# Editing a minibinder against an alpha/beta hydrolase

The target is an alpha/beta hydrolase from Verrucomicrobiota.

Target sequence: MKALIFLPGATDEFYFFKRARADLAEGRLTLMDAVSALTNQTLIRVTFRPPLLLLHTDEDPIDPLFQIEDAATAQKLRQRPFMEHGSFNDRDWDFIVPLLDHQLKSRCVPKRYSPESWHFYRHSLAIWNLSGWEALEAVSLAGKTTFTVQKNRIVFKGDTRTRARPKVQ

Starting minibinder: SSSGVDWREFGEDFIEYFGPDEVAEMFLGTPERAEQLLGLPDEFIDAIIDAVRNKADPEKREEYLENYRLIREQ

Modelled complex:
Amino acid sequence: MKALIFLPGATDEFYFFKRARADLAEGRLTLMDAVSALTNQTLIRVTFRPPLLLLHTDEDPIDPLFQIEDAATAQKLRQRPFMEHGSFNDRDWDFIVPLLDHQLKSRCVPKRYSPESWHFYRHSLAIWNLSGWEALEAVSLAGKTTFTVQKNRIVFKGDTRTRARPKVQ
Amino acid sequence: SSSGVDWREFGEDFIEYFGPDEVAEMFLGTPERAEQLLGLPDEFIDAIIDAVRNKADPEKREEYLENYRLIREQ
Repeated sequence: MKALIFLPGATDEFYFFKRARADLAEGRLTLMDAVSALTNQTLIRVTFRPPLLLLHTDEDPIDPLFQIEDAATAQKLRQRPFMEHGSFNDRDWDFIVPLLDHQLKSRCVPKRYSPESWHFYRHSLAIWNLSGWEALEAVSLAGKTTFTVQKNRIVFKGDTRTRARPKVQ
Repeated sequence: SSSGVDWREFGEDFIEYFGPDEVAEMFLGTPERAEQLLGLPDEFIDAIIDAVRNKADPEKREEYLENYRLIREQ
């Protein structure tokens, strides 16, 4: 496991509706304790999609969707480190995408979102040695976006897949 | 904080991308936003505060910095 990621449904339940409430103490929780508290007490589901641990609801797409138009750029992203250690709590898309841009040395360009989708701009994640590619997958899922890899450029656009039930664990 | 990130350089790039007024509103527009800014590395915070002091709208600059000061002092 190299990252723990809130997908939009989990972000809504935890941060906006404040219904994902469990006994979580900073710096005292094991991952298993936090996972058990959330899954037993809330609508949050946990899916291990290696190397990512996803916190989500049944309505979140859990598989990244992307296109590779430039294989050389994709290969560099698979080898490039994004971050060795990091923790981000309820951060705006307008912070996260520029951070990707800075770290990946690839211009990241968001596609237009509808105004009703502002909450999937918010990102909560914990990171342990994430690669550039793994970061793209994590951020795209957390932001409800898809991405296209072009020559030294990543283009995000809104993920318009209907809210499909994730595969049950 | 995170290793492998030049947080000062990133902060300066962030300000260049959005401009100082938008960045000031994003991070200092309310006390809650200022509290969230304090969750980031010191070098990033310093870059944002320097830009607000030196480049943000003079009519709003004092309010932004007051939100920061209040949260910093708690």

Every structure and binding change here is a computational prediction, unconfirmed by measurement.

## Trial 1: E9L and Q36S

Do E9L and Q36S raise, lower or preserve binding?

Prediction: They lower it sharply. In the starting design, Glu9 on helix 1 grazes the target's His102, and Gln36 on helix 3 forms a backbone hydrogen bond with the target's Arg91. The variant has no reliable pose, so its contacts cannot explain the loss.

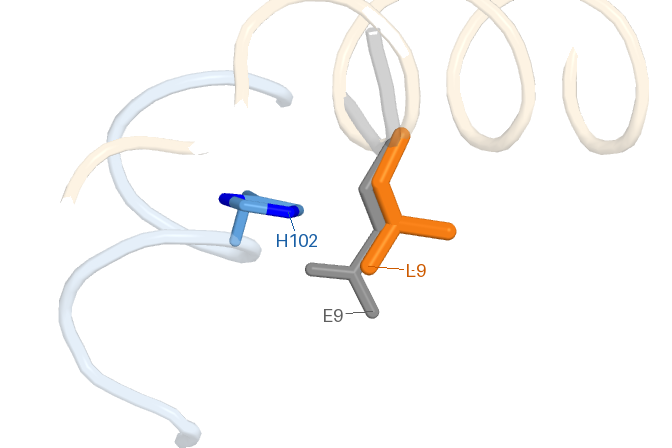
E9L near His102, overlaid on the parent's pose, with the old side chain gray, the new one orange and target residues blue. Dashes in these pictures mark polar contacts in a single prediction; only those that persist from model to model count as bonds in the text.

## Trial 2: F18H and F44R

Do F18H and F44R disrupt association with the target?

Prediction: Yes, severely. Phe18 on helix 1 rests against the target's Asp94 and Pro98, and Phe44 on helix 4 against its Phe95. The new placement is uncertain, but putting a charge beside that hydrophobic ring is plausibly costly.

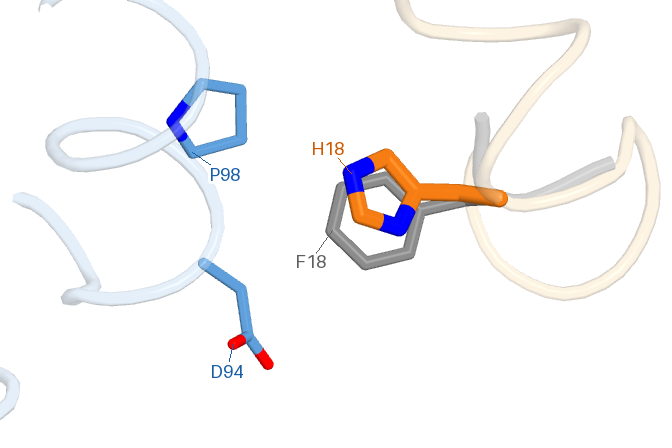
F18H overlaid on the parent's pose, with the target's Asp94 and Pro98.

## Trial 3: S3D and F14M

Do S3D and F14M make the binder stickier?

Prediction: Yes, stickier. Ser3, in the opening loop, only brushes the target's Glu84 and His85. Asp3 lies against His85 and forms a backbone-to-backbone hydrogen bond with Glu84, while the binder's Ser2 gains a backbone bond to His85.

On helix 1, Phe14 touches the target's Asp94, Phe95 and Pro98, whereas Met14 keeps only Pro98. The binder's Trp7 gains contact with Phe95, Phe44 loses it, and Phe18 leaves Asp94. Better anchoring of the loop may outweigh the lost packing. This variant becomes the parent.

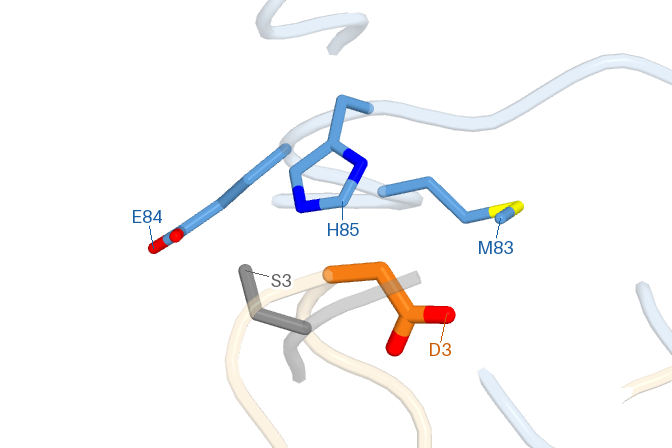
S3D beside the target's Met83, Glu84 and His85.

## Trial 4: F27M and Q36N

What do F27M and Q36N do to binding?

Prediction: They weaken it greatly, leaving no trustworthy pose. Phe27 on helix 2 meets the target's Phe95, a ring-to-ring contact that methionine cannot reproduce. Asparagine shortens the binder's side chain near the target's Arg91. Either change could be responsible.

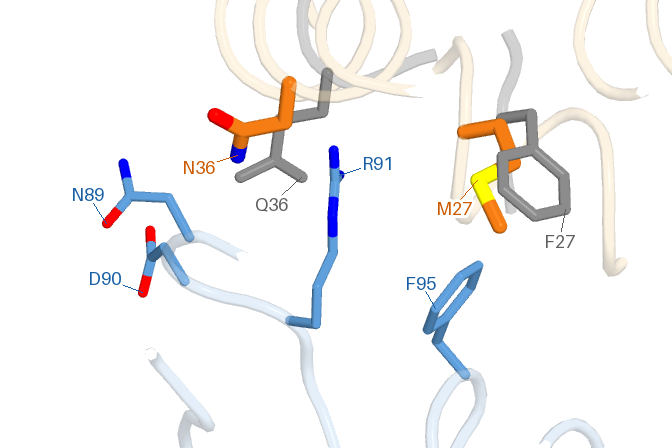
Q36N and F27M, with target residues including Arg91 and Phe95.

## Trial 5: F10Y and M26I

Do F10Y and M26I interfere with association?

Prediction: Yes, badly, and the binder's position becomes unclear. Phe10 on helix 1 nestles among the target's Phe95, Pro98, Leu99 and His102, a largely nonpolar patch that may not accommodate tyrosine's hydroxyl. Met26 only skims the target's Asp94, but branched isoleucine could strain helix 2.

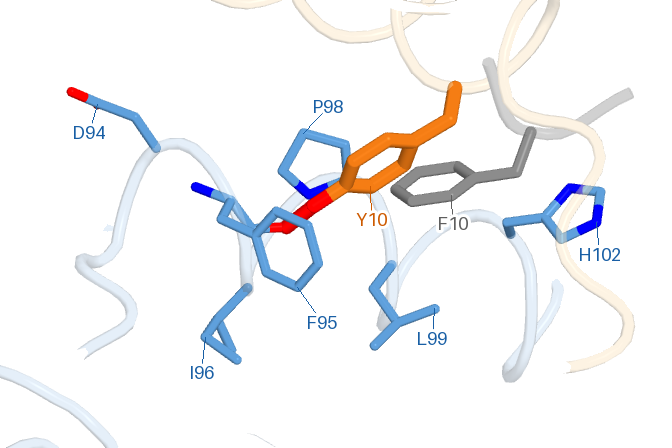
F10Y among target residues including Phe95, Pro98, Leu99 and His102.

## Trial 6: D13Y and F18Q

Is the binder stickier with D13Y and F18Q?

Prediction: Yes, it is stickier. Asp13 on helix 1 hydrogen-bonds to the target's His102. Tyr13 still touches His102 but also lies against the target's Asp101 and hydrogen-bonds to it, a more suitable neighbor for an acid than aspartate. Gln18 trades Phe18's contact with the target's Pro98 for a hydrogen bond to the backbone of its Asp94.

Meanwhile, the binder's Glu9 picks up a hydrogen bond to His102 and Met14 reaches the target's Phe95, though Ser2 loses its bond. Both edits join the parent.

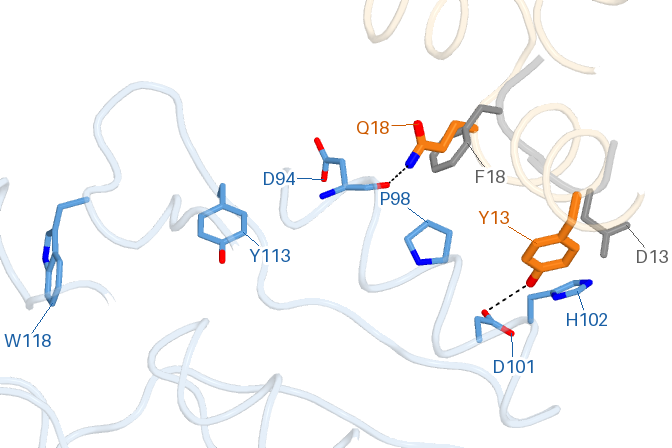
D13Y and F18Q, with target residues including Asp94, Pro98, Asp101 and His102.

## Trial 7: F10V and Y13S

Does binding rise, fall or hold with F10V and Y13S?

Prediction: It falls steeply, with no dependable pose. Both edits shrink aromatic side chains on helix 1. Valine probably underfills Phe10's site, and serine is likely too short to span the target's Asp101 and His102 as Tyr13 does.

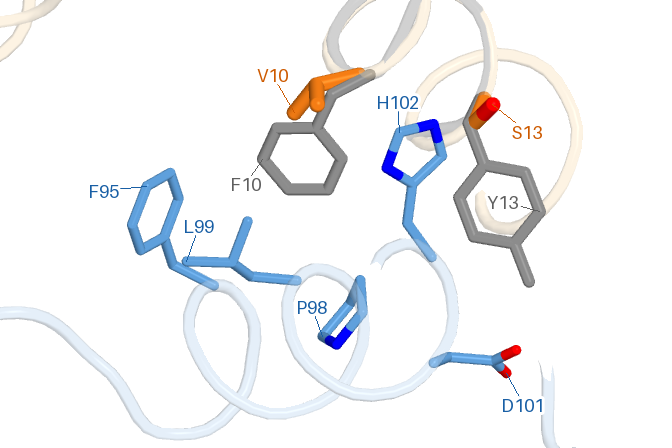
F10V and Y13S overlaid on the parent's pose, with the target's Phe95, Pro98, Leu99, Asp101 and His102.

## Trial 8: D3Y and Y13R

Is association disrupted by D3Y and Y13R?

Prediction: Yes, heavily, and no clear arrangement emerges. Tyrosine adds bulk where Asp3 meets the target's Glu84 and His85. Arginine could in principle pair with the target's Asp101, but it gives up Tyr13's ring, which may matter more.

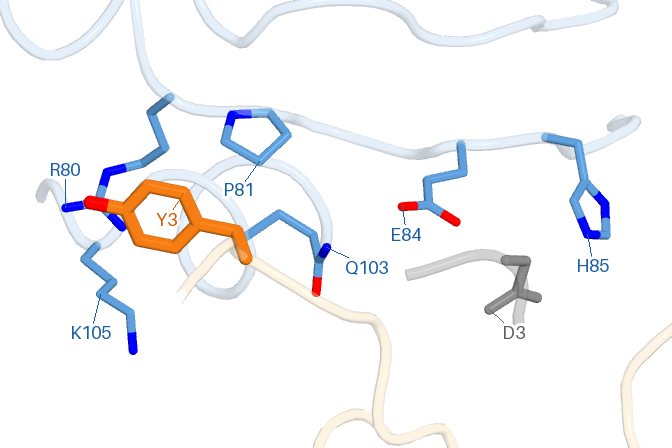
D3Y overlaid on the parent's pose, with target residues including Glu84 and His85.

## Trial 9: F10L and L40K

Do F10L and L40K help the binder stick?

Prediction: No, it is far less sticky, and its pose is unresolved. Leucine keeps position 10 hydrophobic but loses the flat ring. Leu40, in a binder loop, leans against the target's Arg91 and Phe95, so lysine would bring positive charge beside both a like charge and a nonpolar surface.

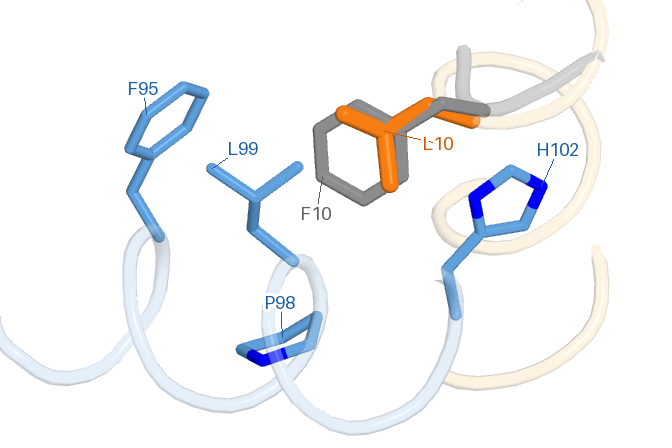
F10L overlaid on the parent's pose, with the target's Phe95, Pro98, Leu99 and His102.

## Trial 10: E9I and F10N

Which way do E9I and F10N move binding?

Prediction: Far downward, without a credible pose. Isoleucine cannot make Glu9's hydrogen bond to the target's His102, and small, polar asparagine seems a poor match for the greasy patch under Phe10.

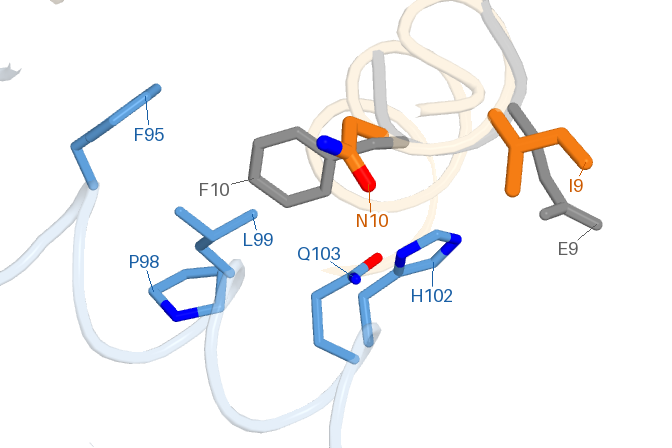
F10N and E9I overlaid on the parent's pose, with target residues including Phe95, Leu99 and His102.

## Trial 11: E9P and F10Y

Do E9P and F10Y upset association?

Prediction: Yes, drastically, and the complex is poorly defined. Proline removes the carboxylate that bonds to the target's His102 and may kink helix 1. With such a disruptive partner, this trial says little about Tyr10 itself.

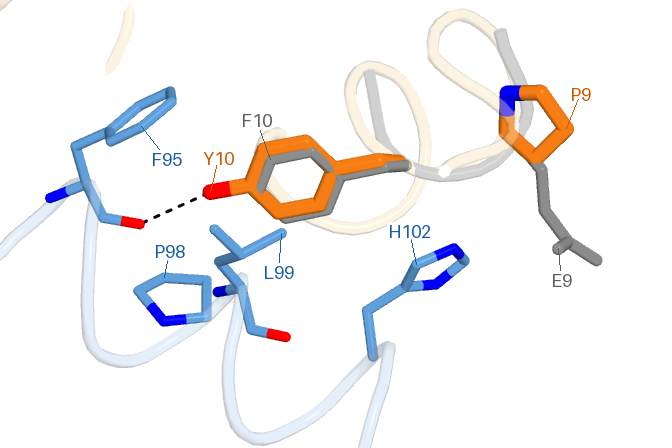
F10Y and E9P beside the target's Phe95, Pro98, Leu99 and His102.

## Trial 12: W7M and F10L

Do W7M and F10L yield a stickier binder?

Prediction: No, a much less sticky one, with no convincing placement. Trp7 on helix 1 contacts the target's Phe88 and Phe95, next to Phe10's site. Both replacements are hydrophobic, which suggests that size and ring shape matter here too.

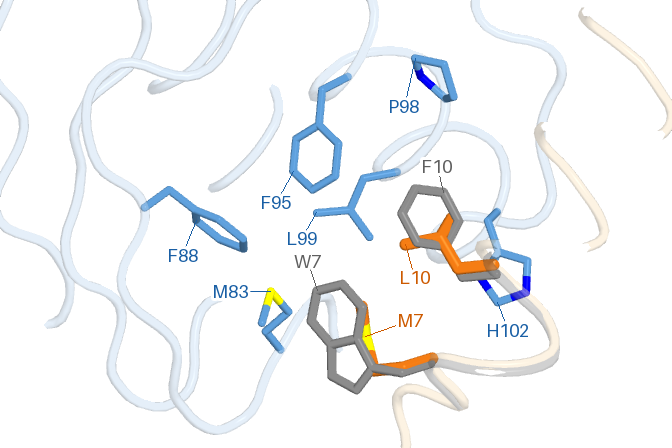
F10L and W7M overlaid on the parent's pose, with target residues including Phe88, Phe95 and Leu99.

## Trial 13: F27I and L40W

Is binding raised, lowered or preserved by F27I and L40W?

Prediction: It is lowered substantially, and the pose is in doubt. The binder's Phe27 and Leu40 both touch the target's Phe95. Isoleucine may leave a gap there, while tryptophan may crowd the space beside the target's Arg91.

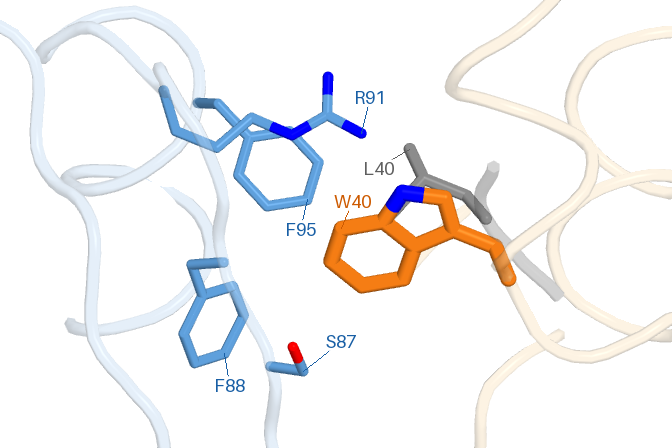
L40W with the target's Ser87, Phe88, Arg91 and Phe95.

## Trial 14: M26L and Q36E

Do M26L and Q36E disturb association?

Prediction: No, they promote it. Met26 touches the target's Asp94, and Leu26 extends that contact to its Asp92. Glu36 keeps Gln36's backbone hydrogen bond with the target's Arg91 and adds a salt bridge to its Arg122, despite sitting near the like-charged Asp92.

Glutamate retains glutamine's length, unlike the serine and asparagine tried earlier, so reach and charge may both help. The edits cannot be credited separately, and both enter the parent.

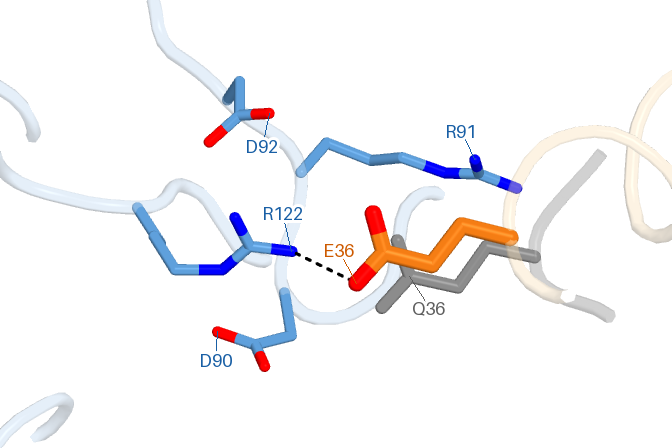
Q36E with the target's Asp90, Arg91, Asp92 and Arg122.

## Trial 15: E22K and L38K

Does the binder stick better with E22K and L38K?

Prediction: No, it is less sticky. On helix 2, Glu22 grazes the target's Arg112, while Lys22 grazes its Asp94 instead. Position 38 on helix 3 has no persistent target contact before or after, so the contacts leave the drop unexplained. This variant is set aside.

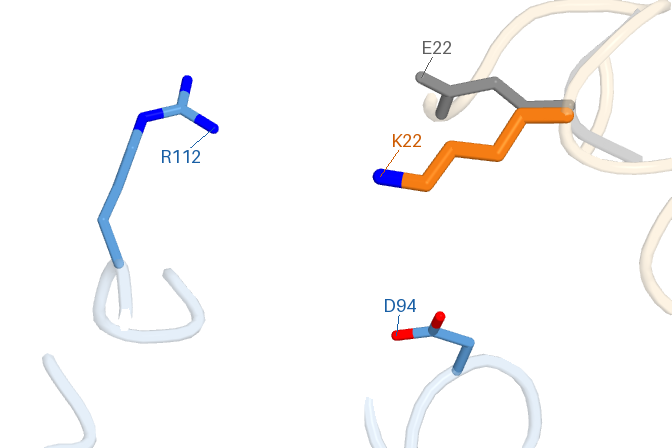
E22K with the target's Asp94 and Arg112.

## Trial 16: E22K and K55R

Do E22K and K55R raise, lower or preserve binding?

Prediction: They roughly preserve it. This time Lys22 trades the faint Arg112 contact for a salt bridge with the target's Asp94, and the binder's Tyr17 gains contact with the target's Pro98. Position 55 on helix 4 makes no lasting target contact either way. The contrast with trial 15 hints that L38K is the liability there, perhaps through the binder's own packing. The parent stays unchanged.

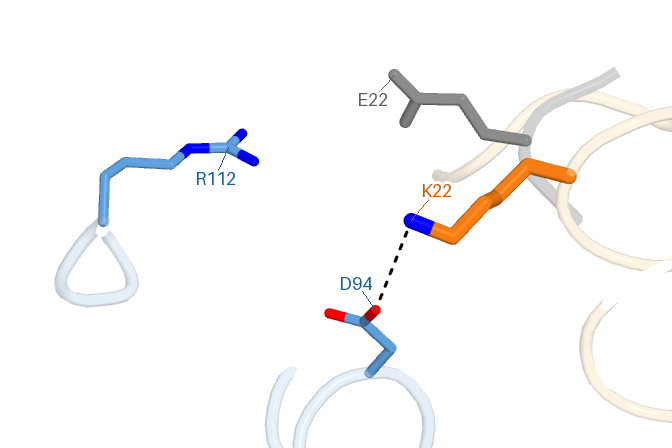
E22K beside the target's Asp94 and Arg112.

## The final design

The best design comes from trial 14 and carries S3D, D13Y, F14M, F18Q, M26L and Q36E. It is predicted to bind far better than the start, with a confidently modelled interface.

Final sequence: SSDGVDWREFGEYMIEYQGPDEVAELFLGTPERAEELLGLPDEFIDAIIDAVRNKADPEKREEYLENYRLIREQ

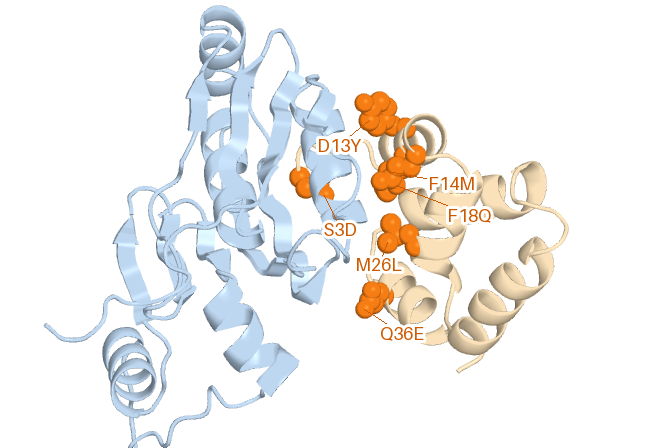
The final complex, with the target pale blue, the binder pale orange and side chains that differ from the start as orange spheres.

## What this target wants

The predictions favor hydrophobic cover for the target's Phe88, Phe95, Pro98 and Leu99, supplied by the binder's Val5, Trp7, Phe10, Met14, Phe27, Leu40 and Phe44. Phenylalanine looks especially suited to position 10: every variant replacing it fares far worse, although each carries a second edit.

Around that core, they favor polar partners. The binder's Glu9 bonds to the target's His102, Tyr13 to Asp101, Gln18 to the Asp94 backbone and Glu36 to Arg122, with Leu26 resting against Asp92 and Asp94. The binder's unedited Tyr17 also bonds to Asp101 and the Cys108 backbone, while its Asp3 and Gly4 use their backbones to hold Glu84 and Gln103.

The predictions disfavor shrinking the aromatics at binder positions 7, 10, 13 and 27, putting positive charge or extra bulk beside the target's Phe95, and shortening binder side chain 36. A new salt bridge alone, as with Lys22, does not guarantee a predicted gain.